Biochemist: What are the target and the starting design?

The target is dTDP-4-dehydrorhamnose reductase from Gammaproteobacteria: MRACLGDQASIIRTAWVYSQHGNNFVKTMLRLMREKDQLGVVYDQVGSPTWARGLAETVWLLAEKMASDMGDVSEKIGSKSQTPIYHWTDAGVASWYDFAVAIQEIALEQGLLDKKIPIYPIPASAYPTPAKRPSYSVLDKTSIETATGVQPQHWRSALIEAVKGISL

The binder is a nanobody, numbered sequentially along its chain: QVQLAESGGGLVQPGGSLRLSCSASGGIFPFDTVGWYRQAPGKQRELVASIDMDRYGTTNYADSVKGRFTISRDNVEKRVYLEMNNLKPEDTAVYYCNAYGWGLFYWGQGTQVTVSS

Here is the predicted structure of the unmutated complex.
């Protein structure tokens, strides 16, 4: 994701984004949990689930900081200009399997699901996958936390809030 | 729900050609990879070909089919194809469409390909 203000730009890289709308893992899991008697979900690919709302708020704060910093008229002499690259996700770590389990628990507690199904962990190696699919995708958020002063909330806390606004 | 459907299987003579097609129904899921596997009687299911669903569309082929099989996608028709040329008796198998994304594997029911003189 790229944030721009005038001729200035920043790049924000993220992972495992979900929202209350559109196609994403959370809504996919909820539909499958209504339709299926069981699910197999990969347990050895790990990342940080990221609610789109928290990402959007962070993008806004970065854009505000970029606007404030543009008041500085100093330009670097003899340096190549580079677009800053930041990483943002919600805090914590989950496999796809852990994420699916949390979705079911939260949705049952909130009444969005009326039955519980078995969710089985399966390895990614159960079937060949592309070599470019990393098993560990946890991002280092230090630079954007420093730039904005924002600390991410834990992914499960964000998920609890996100599920409240989902309609199927 | 996502369901994969294969078509295009059948009986063909050695040296002949077939084109398999795979489509998805029940909504649009972002797949990372779509591919074809095959399973002959008494053998384990094996990867035949795969295509990444990103903008690069990187393909991968089993050594036994390189130069004879081509995997491709049609973004307009939302299908994945396996063009099989110069078919041999050892290509006889049930061919399965497979997709992977978001920690899930999706399989079709399979289509029989028989290469026989």
């Amino acid at each position: 994701m790229r944030a721009c203000l005038g001729d200035q730009a920043s790049i924000i890289r993220t992972a495992w984004v979900y929202s209350q709308h559109g196609n994403n893992f959370v809504k996919t899991m909820l539909r499958l949990m209504r339709e299926k008697d069981q699910l197999g979900v990969v347990y050895d690919q790990v990342g940080s689930p990221t609610w789109a709302r928290g990402l959007a708020e962070t993008v806004w704060l970065l854009a505000e900081k970029m606007a404030s910093d543009m008041g500085d008229v100093s330009e670097k002499i003899g340096s190549k200009s580079q677009t800053p690259i930041y990483h943002w996700t919600d805090a914590g770590v989950a496999s796809w399997y852990d994420f699916a389990v949390a979705i079911q628990e939260i949705a049952l507690e909130q009444g969005l699901l009326d039955k519980k199904i078995p969710i089985y962990p399966i390895p990614a190696s159960a079937y060949p996958t592309p070599a470019k699919r990393p098993s560990y995708s946890v991002l280092d958020k230090t630079s954007i936390e420093t730039a904005t002063g924002v600390q991410p909330q834990h992914w499960r806390s964000a998920l609890i809030e996100a599920v409240k606004g989902i309609s199927l | 729900q996502v369901q994969l459907a294969e078509s295009g299987g059948g009986l063909v003579q050695p040296g002949g050609s077939l084109r398999l097609s795979c489509s998805a129904s029940g909504g649009i899921f972002p797949f990372d990879t779509v591919g074809w596997y095959r399973q002959a009687p008494g053998k384990q299911r094996e990867l035949v070909a795969s295509i990444d669903m990103d903008r690069y569309g990187t393909t991968n082929y089993a050594d036994s089919v390189k130069g004879r099989f081509t995997i491709s996608r049609d973004n307009v028709e939302k299908r994945v194809y396996l063009e099989m040329n110069n078919l041999k008796p050892e290509d006889t198998a049930v061919y399965y469409c497979n997709a992977y994304g978001w920690g899930l594997f999706y399989w079709g029911q399979g289509t029989q390909v028989t290469v026989s003189s």

Structural biologist: Its CDR3 loop makes much of the contact. Binder Trp102 lies against target Asn23, Asn24, Phe25, Thr28 and Trp96, while CDR2 and the framework meet the target loop around Pro128 and Pro130. All structures and outcomes here are computed predictions about the interface, not measurements.

Biochemist: Round one swaps D52E and T58I in CDR2. Asp52 rests on target Pro130, and Thr58 has no consistent contact. What happens?

Structural biologist: The variant scores level with the start, which remains the baseline. Glu52 meets target Ala131 instead, and binder Thr33 gains a hydrogen bond to target Arg133, without net benefit.

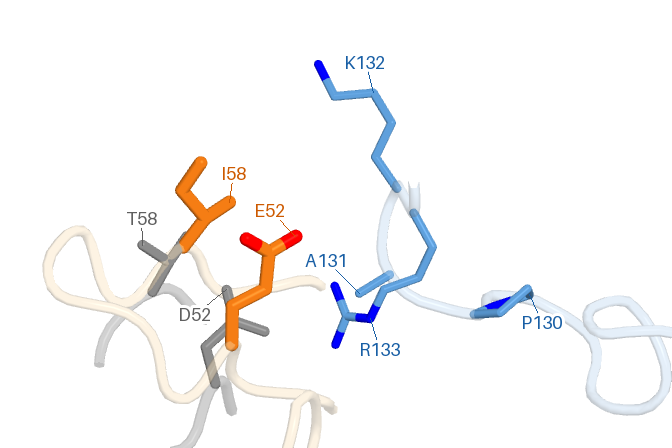
D52E and T58I near Pro130, Ala131 and Arg133, with old side chains gray, new ones orange and target residues blue. Only one of the repeated predictions is pictured each time, with dashes for its possible hydrogen bonds; some don't hold up in repeat predictions, and the text doesn't count them.

Biochemist: And P30S in CDR1 with G101L in CDR3? Neither original residue regularly touches the target.

Structural biologist: Predicted affinity is essentially unchanged, so neither is kept. The replacements make no lasting contact either.

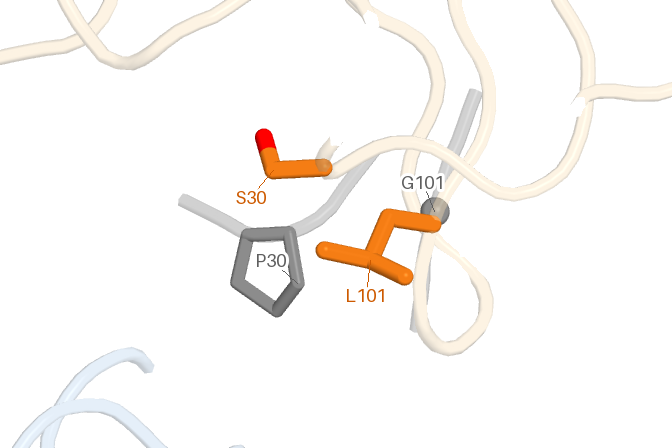
P30S and G101L, with no target residue close enough to draw.

Biochemist: Next come S50A, D52E, T58I and L104F. Ser50 and Thr58 lack stable contacts, Asp52 touches target Pro130, and Leu104 touches target Met29.

Structural biologist: This outperforms the baseline in silico, and all four carry forward. Ala50, Glu52 and Ile58 gather around target Pro130. Glu52 also hydrogen-bonds to the target's Ala131 backbone and forms a salt bridge with its Arg133. Phe104 spreads across target Met29, Leu32, Leu39 and Gly40, a largely nonpolar patch suited to a broad ring. Since D52E with T58I was neutral, the gain probably needs S50A or L104F, perhaps in concert with that pair.

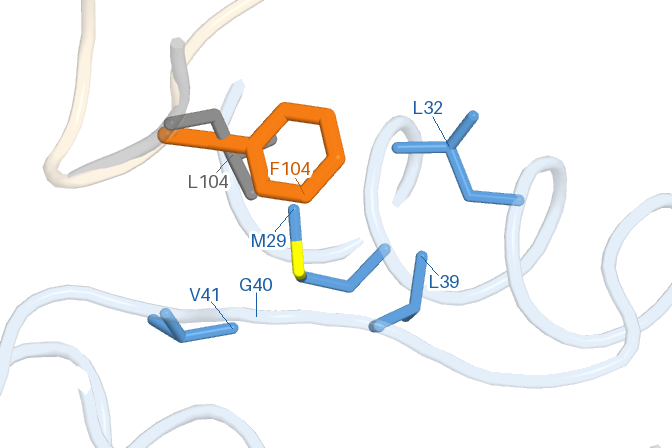
L104F beside target Met29, Leu32, Leu39 and Gly40.

Biochemist: What about I58T with F105Y? Ile58 leans on target Pro130, and Phe105 on target Ile122 and Tyr127.

Structural biologist: By the model, it is less likely to bind, so the baseline stands. Both contacts persist, and Tyr105 even adds hydrogen bonds to the target backbone at Ala124 and Tyr127. Those may not repay the cost of taking a hydroxyl out of water, or threonine may suit the proline less well.

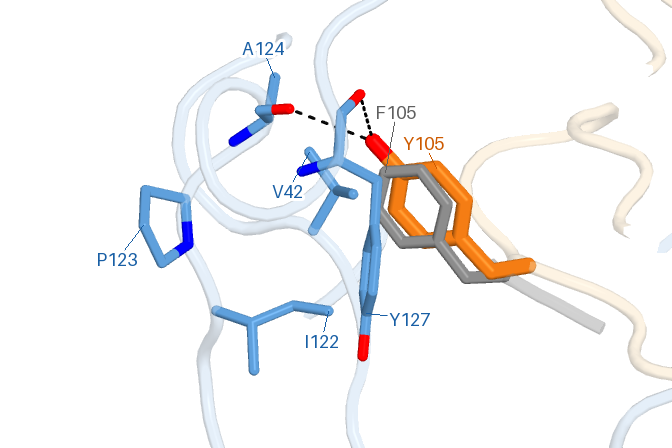
F105Y near target Ile122, Ala124 and Tyr127.

Biochemist: Now G101R alone, at a glycine with no regular target contact.

Structural biologist: Predicted affinity increases, and Arg101 joins the baseline. It only grazes target Asn23, and binder Tyr100 and Tyr106 lose contacts, so the contact pattern doesn't explain the gain.

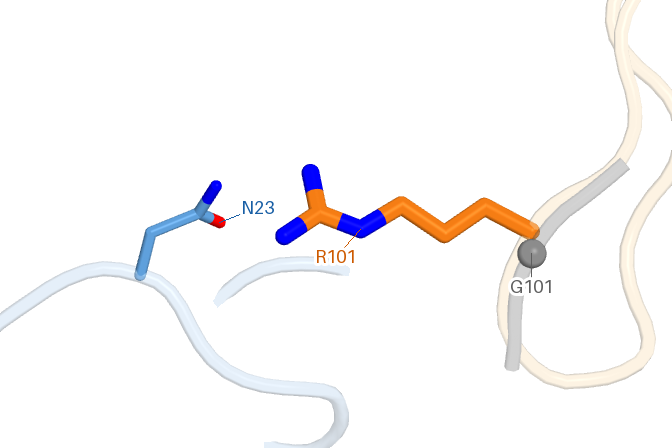
G101R near target Asn23.

Biochemist: Then T59H, G103K, F104A and Y106R. Thr59 brushes target Pro130, and Tyr106 brushes target Thr28 and Leu32. Gly103 shares a backbone hydrogen bond with target Val42, and Phe104 covers the Met29 patch.

Structural biologist: That scores far below the baseline and is discarded. The model cannot place the binder reliably, so there are no new contacts to read. Removing the ring or crowding the backbone pairing could be responsible, but no swap is isolated.

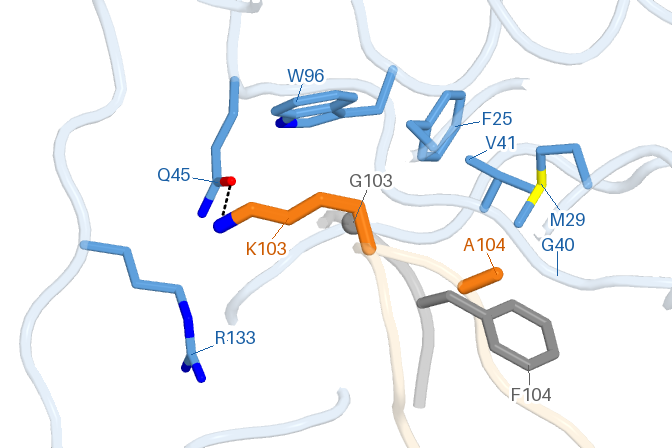
G103K and F104A among target Phe25, Met29, Gly40 and Val41.

Biochemist: How about I58Y, T59L, G103N and F104Y? The first two positions border target Pro130, and the others hold that same backbone bond and nonpolar patch.

Structural biologist: It underperforms badly in silico, with no dependable binding position, and we keep the baseline. Glycine fits where side chains cannot, and tyrosine brings a polar group to a greasy surface. Either could matter, as could the CDR2 swaps.

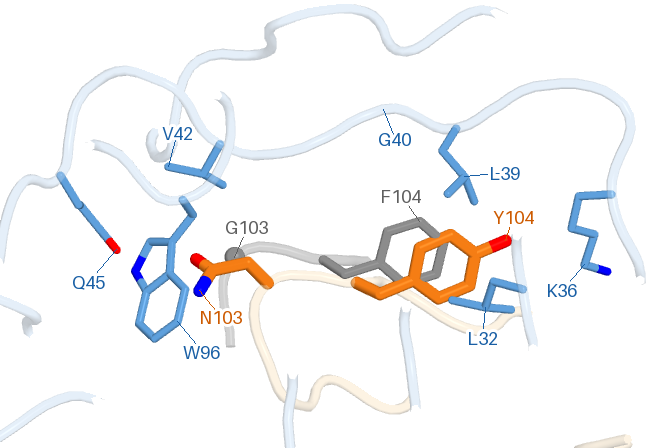
F104Y and G103N near target Leu32, Leu39, Gly40 and Val42.

Biochemist: Take W102T with F105L. Trp102 contacts target Asn23, Asn24, Phe25 and Trp96, and Phe105 contacts target Ile122 and Tyr127.

Structural biologist: The pair is far inferior by the score and is dropped. Its placement is uncertain. Threonine offers little of tryptophan's broad surface, which plausibly matters beside the target's aromatic rings, though both swaps may contribute.

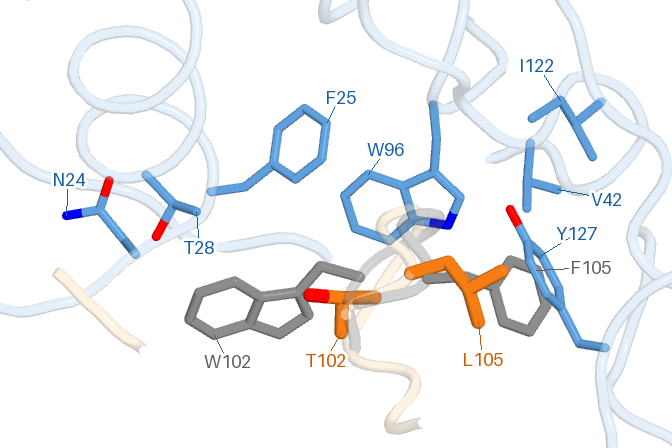
W102T and F105L near target Phe25, Trp96, Ile122 and Tyr127.

Biochemist: And T33V with F105G? Thr33, in CDR1, touches target Thr129 and hydrogen-bonds to target Arg133. Phe105 still sits against target Ile122 and Tyr127.

Structural biologist: This one is more likely to bind, by the model, and becomes the baseline. Val33 gives up the hydrogen bond and nestles against target Thr129 and Pro130. Gly105 hardly reaches target Tyr127, but binder Asn98 and Tyr100 now meet that ring, while binder Tyr37 leaves it. Removing bulk may let the neighbours settle in, although valine could account for the gain. The ring at 105 appears dispensable, pointing suspicion at W102T in the previous round.

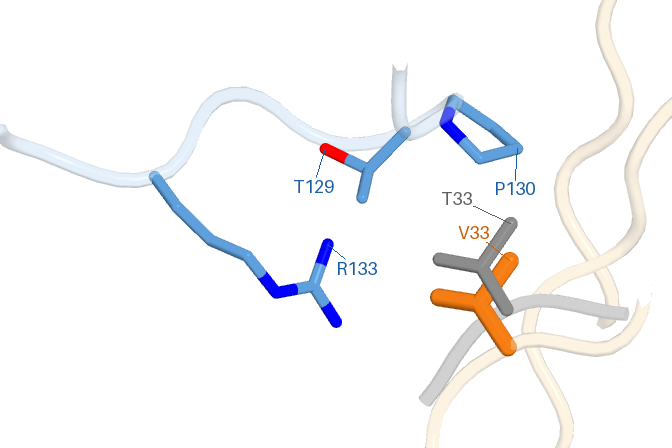
T33V beside target Thr129, Pro130 and Arg133.

Biochemist: Next, Y100T and F104M. Tyr100 lies on target Tyr127, and Phe104 on target Met29, Leu32 and Leu39.

Structural biologist: Predicted affinity decreases sharply, with no trustworthy arrangement of the complex, so both are rejected. Methionine is nonpolar but flexible, and threonine is short. Losing these flat aromatic surfaces together may leave CDR3 poorly supported.

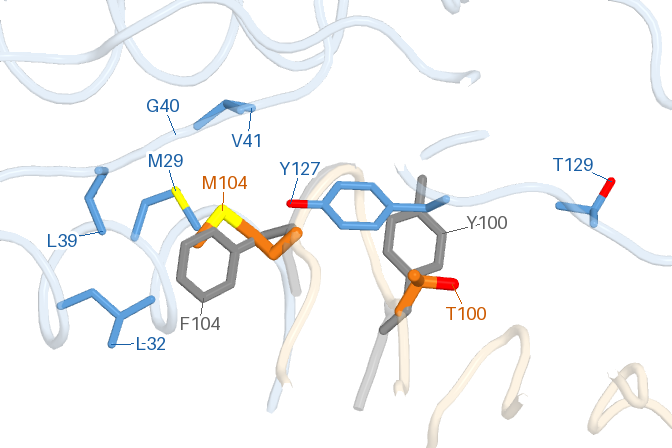
F104M and Y100T near target Met29, Leu32, Leu39 and Tyr127.

Biochemist: What does A50I do alone? Ala50 touches target Pro130.

Structural biologist: It scores far below the baseline, so alanine stays. Ile50 reaches target Pro128, Thr129 and Pro130, but binder Glu52 loses its close fit against target Ala131. The branched side chain probably wedges into a tight space and disturbs its neighbour.

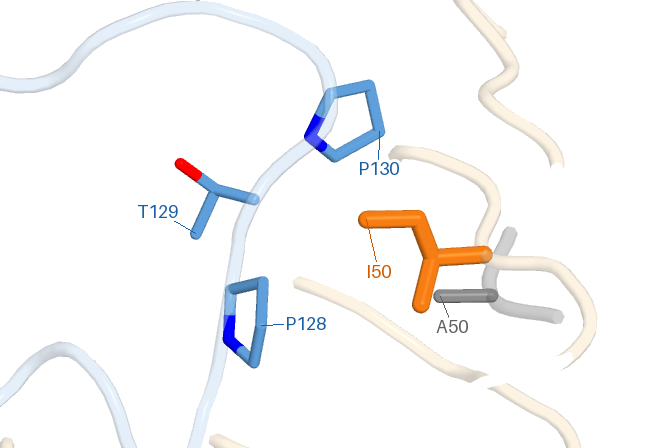
A50I beside target Pro128, Thr129 and Pro130.

Biochemist: Then E52T with I58L. Both old residues touch target Pro130, and Glu52 also engages target Ala131 and Arg133.

Structural biologist: The model finds this much less likely to bind, and the baseline holds. Thr52 retains only the proline contact, and Leu58 just skims target Pro130 and Ala131. Short, uncharged threonine cannot replace the salt bridge, a likely cost, though leucine's looser fit may add to it.

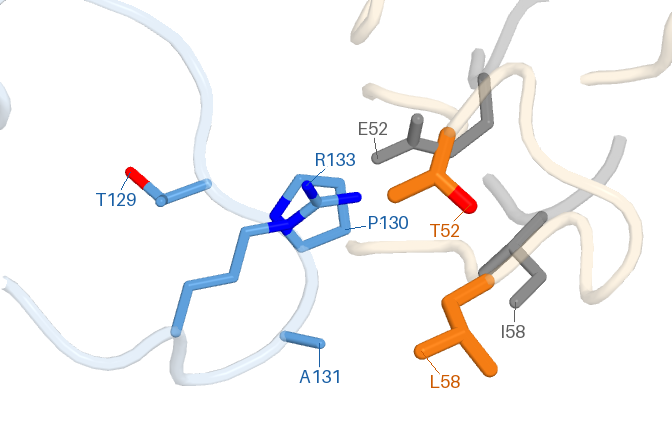
E52T and I58L near target Pro130, Ala131 and Arg133.

Biochemist: And A50R with R101N? Ala50 sits against target Pro130, while Arg101 lightly touches target Asn23.

Structural biologist: They underperform by a wide margin in silico and are set aside. No convincing complex emerges. Arginine probably overfills position 50, as isoleucine seemed to, but R101N also removes a residue that helped.

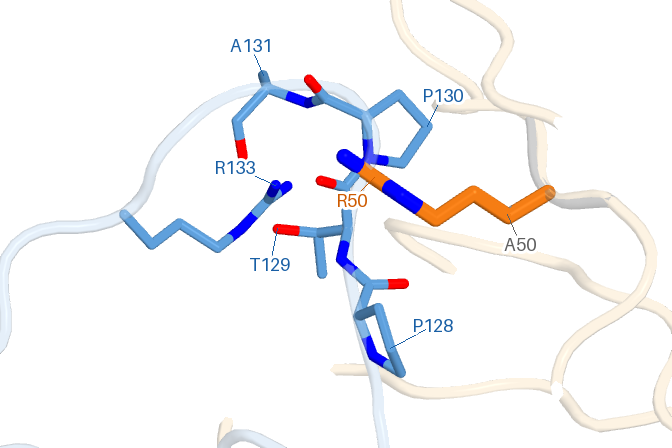
A50R, laid onto the earlier design's pose, near target Pro128, Pro130 and Arg133.

Biochemist: What about P30V and I51T? Pro30 grazes target Asn23, and Ile51 grazes target Pro130.

Structural biologist: The variant is superior by the score, and both swaps enter the baseline. Val30 has no persistent contact and Thr51 remains marginal, so contacts offer no explanation. A change in loop shape is possible.

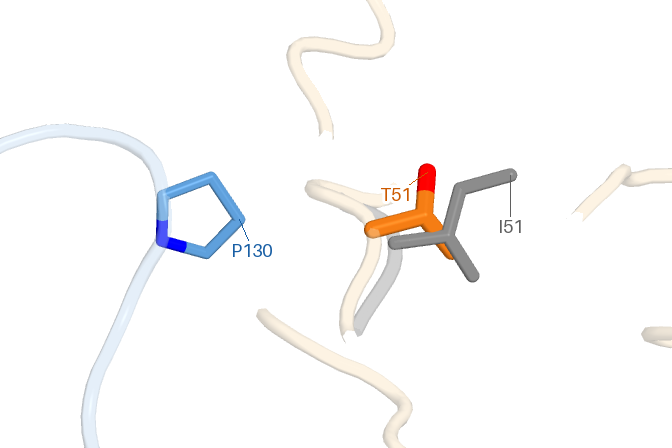
I51T near target Pro130.

Biochemist: Now Y100H and G103P. Tyr100 rests against target Tyr127, and Gly103 pairs with the backbone of target Val42.

Structural biologist: Predicted affinity decreases steeply, the binder's position becomes unreliable, and neither is adopted. Proline lacks a backbone NH and restricts the chain, so it may break the pairing. The smaller histidine ring could also contribute.

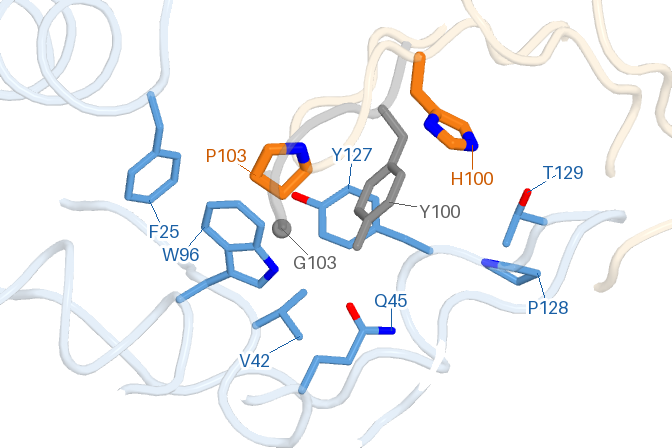
G103P and Y100H near target Val42, Gln45 and Tyr127.

Biochemist: Which design comes out best overall?

Structural biologist: The one carrying P30V, T33V, S50A, I51T, D52E, T58I, G101R, L104F and F105G. It scores far above the start, with a confidently predicted interface.

Its sequence is: QVQLAESGGGLVQPGGSLRLSCSASGGIFVFDVVGWYRQAPGKQRELVAATEMDRYGITNYADSVKGRFTISRDNVEKRVYLEMNNLKPEDTAVYYCNAYRWGFGYWGQGTQVTVSS

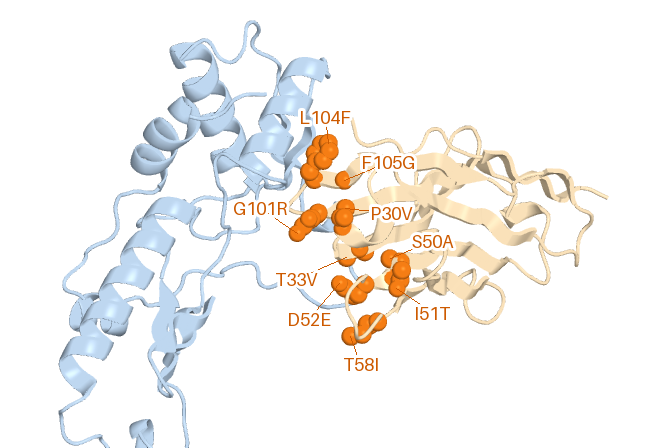
The final complex, with the target pale blue, the binder pale orange and side chains that differ from the start as orange spheres.

Biochemist: So what does this target want from a binder?

Structural biologist: The predictions favor aromatic side chains in CDR3: Trp102 against target Phe25 and Trp96, Phe104 on target Met29, Leu32 and Leu39, and Tyr100 on target Tyr127. Among them, Gly103 pairs with the backbone of target Val42. Around target Thr129 and Pro130, they favor small Ala50, nonpolar Val33 and Ile58, and Glu52, long and acidic enough to reach target Arg133. Arginine helps at binder position 101 for unclear reasons, and 105 needs no ring.

They disfavor bulk at binder position 50, shortening Glu52, replacing Gly103, and giving up the rings at 100, 102 and 104. Only the first of those warnings rests on an isolated swap, so the others are less certain.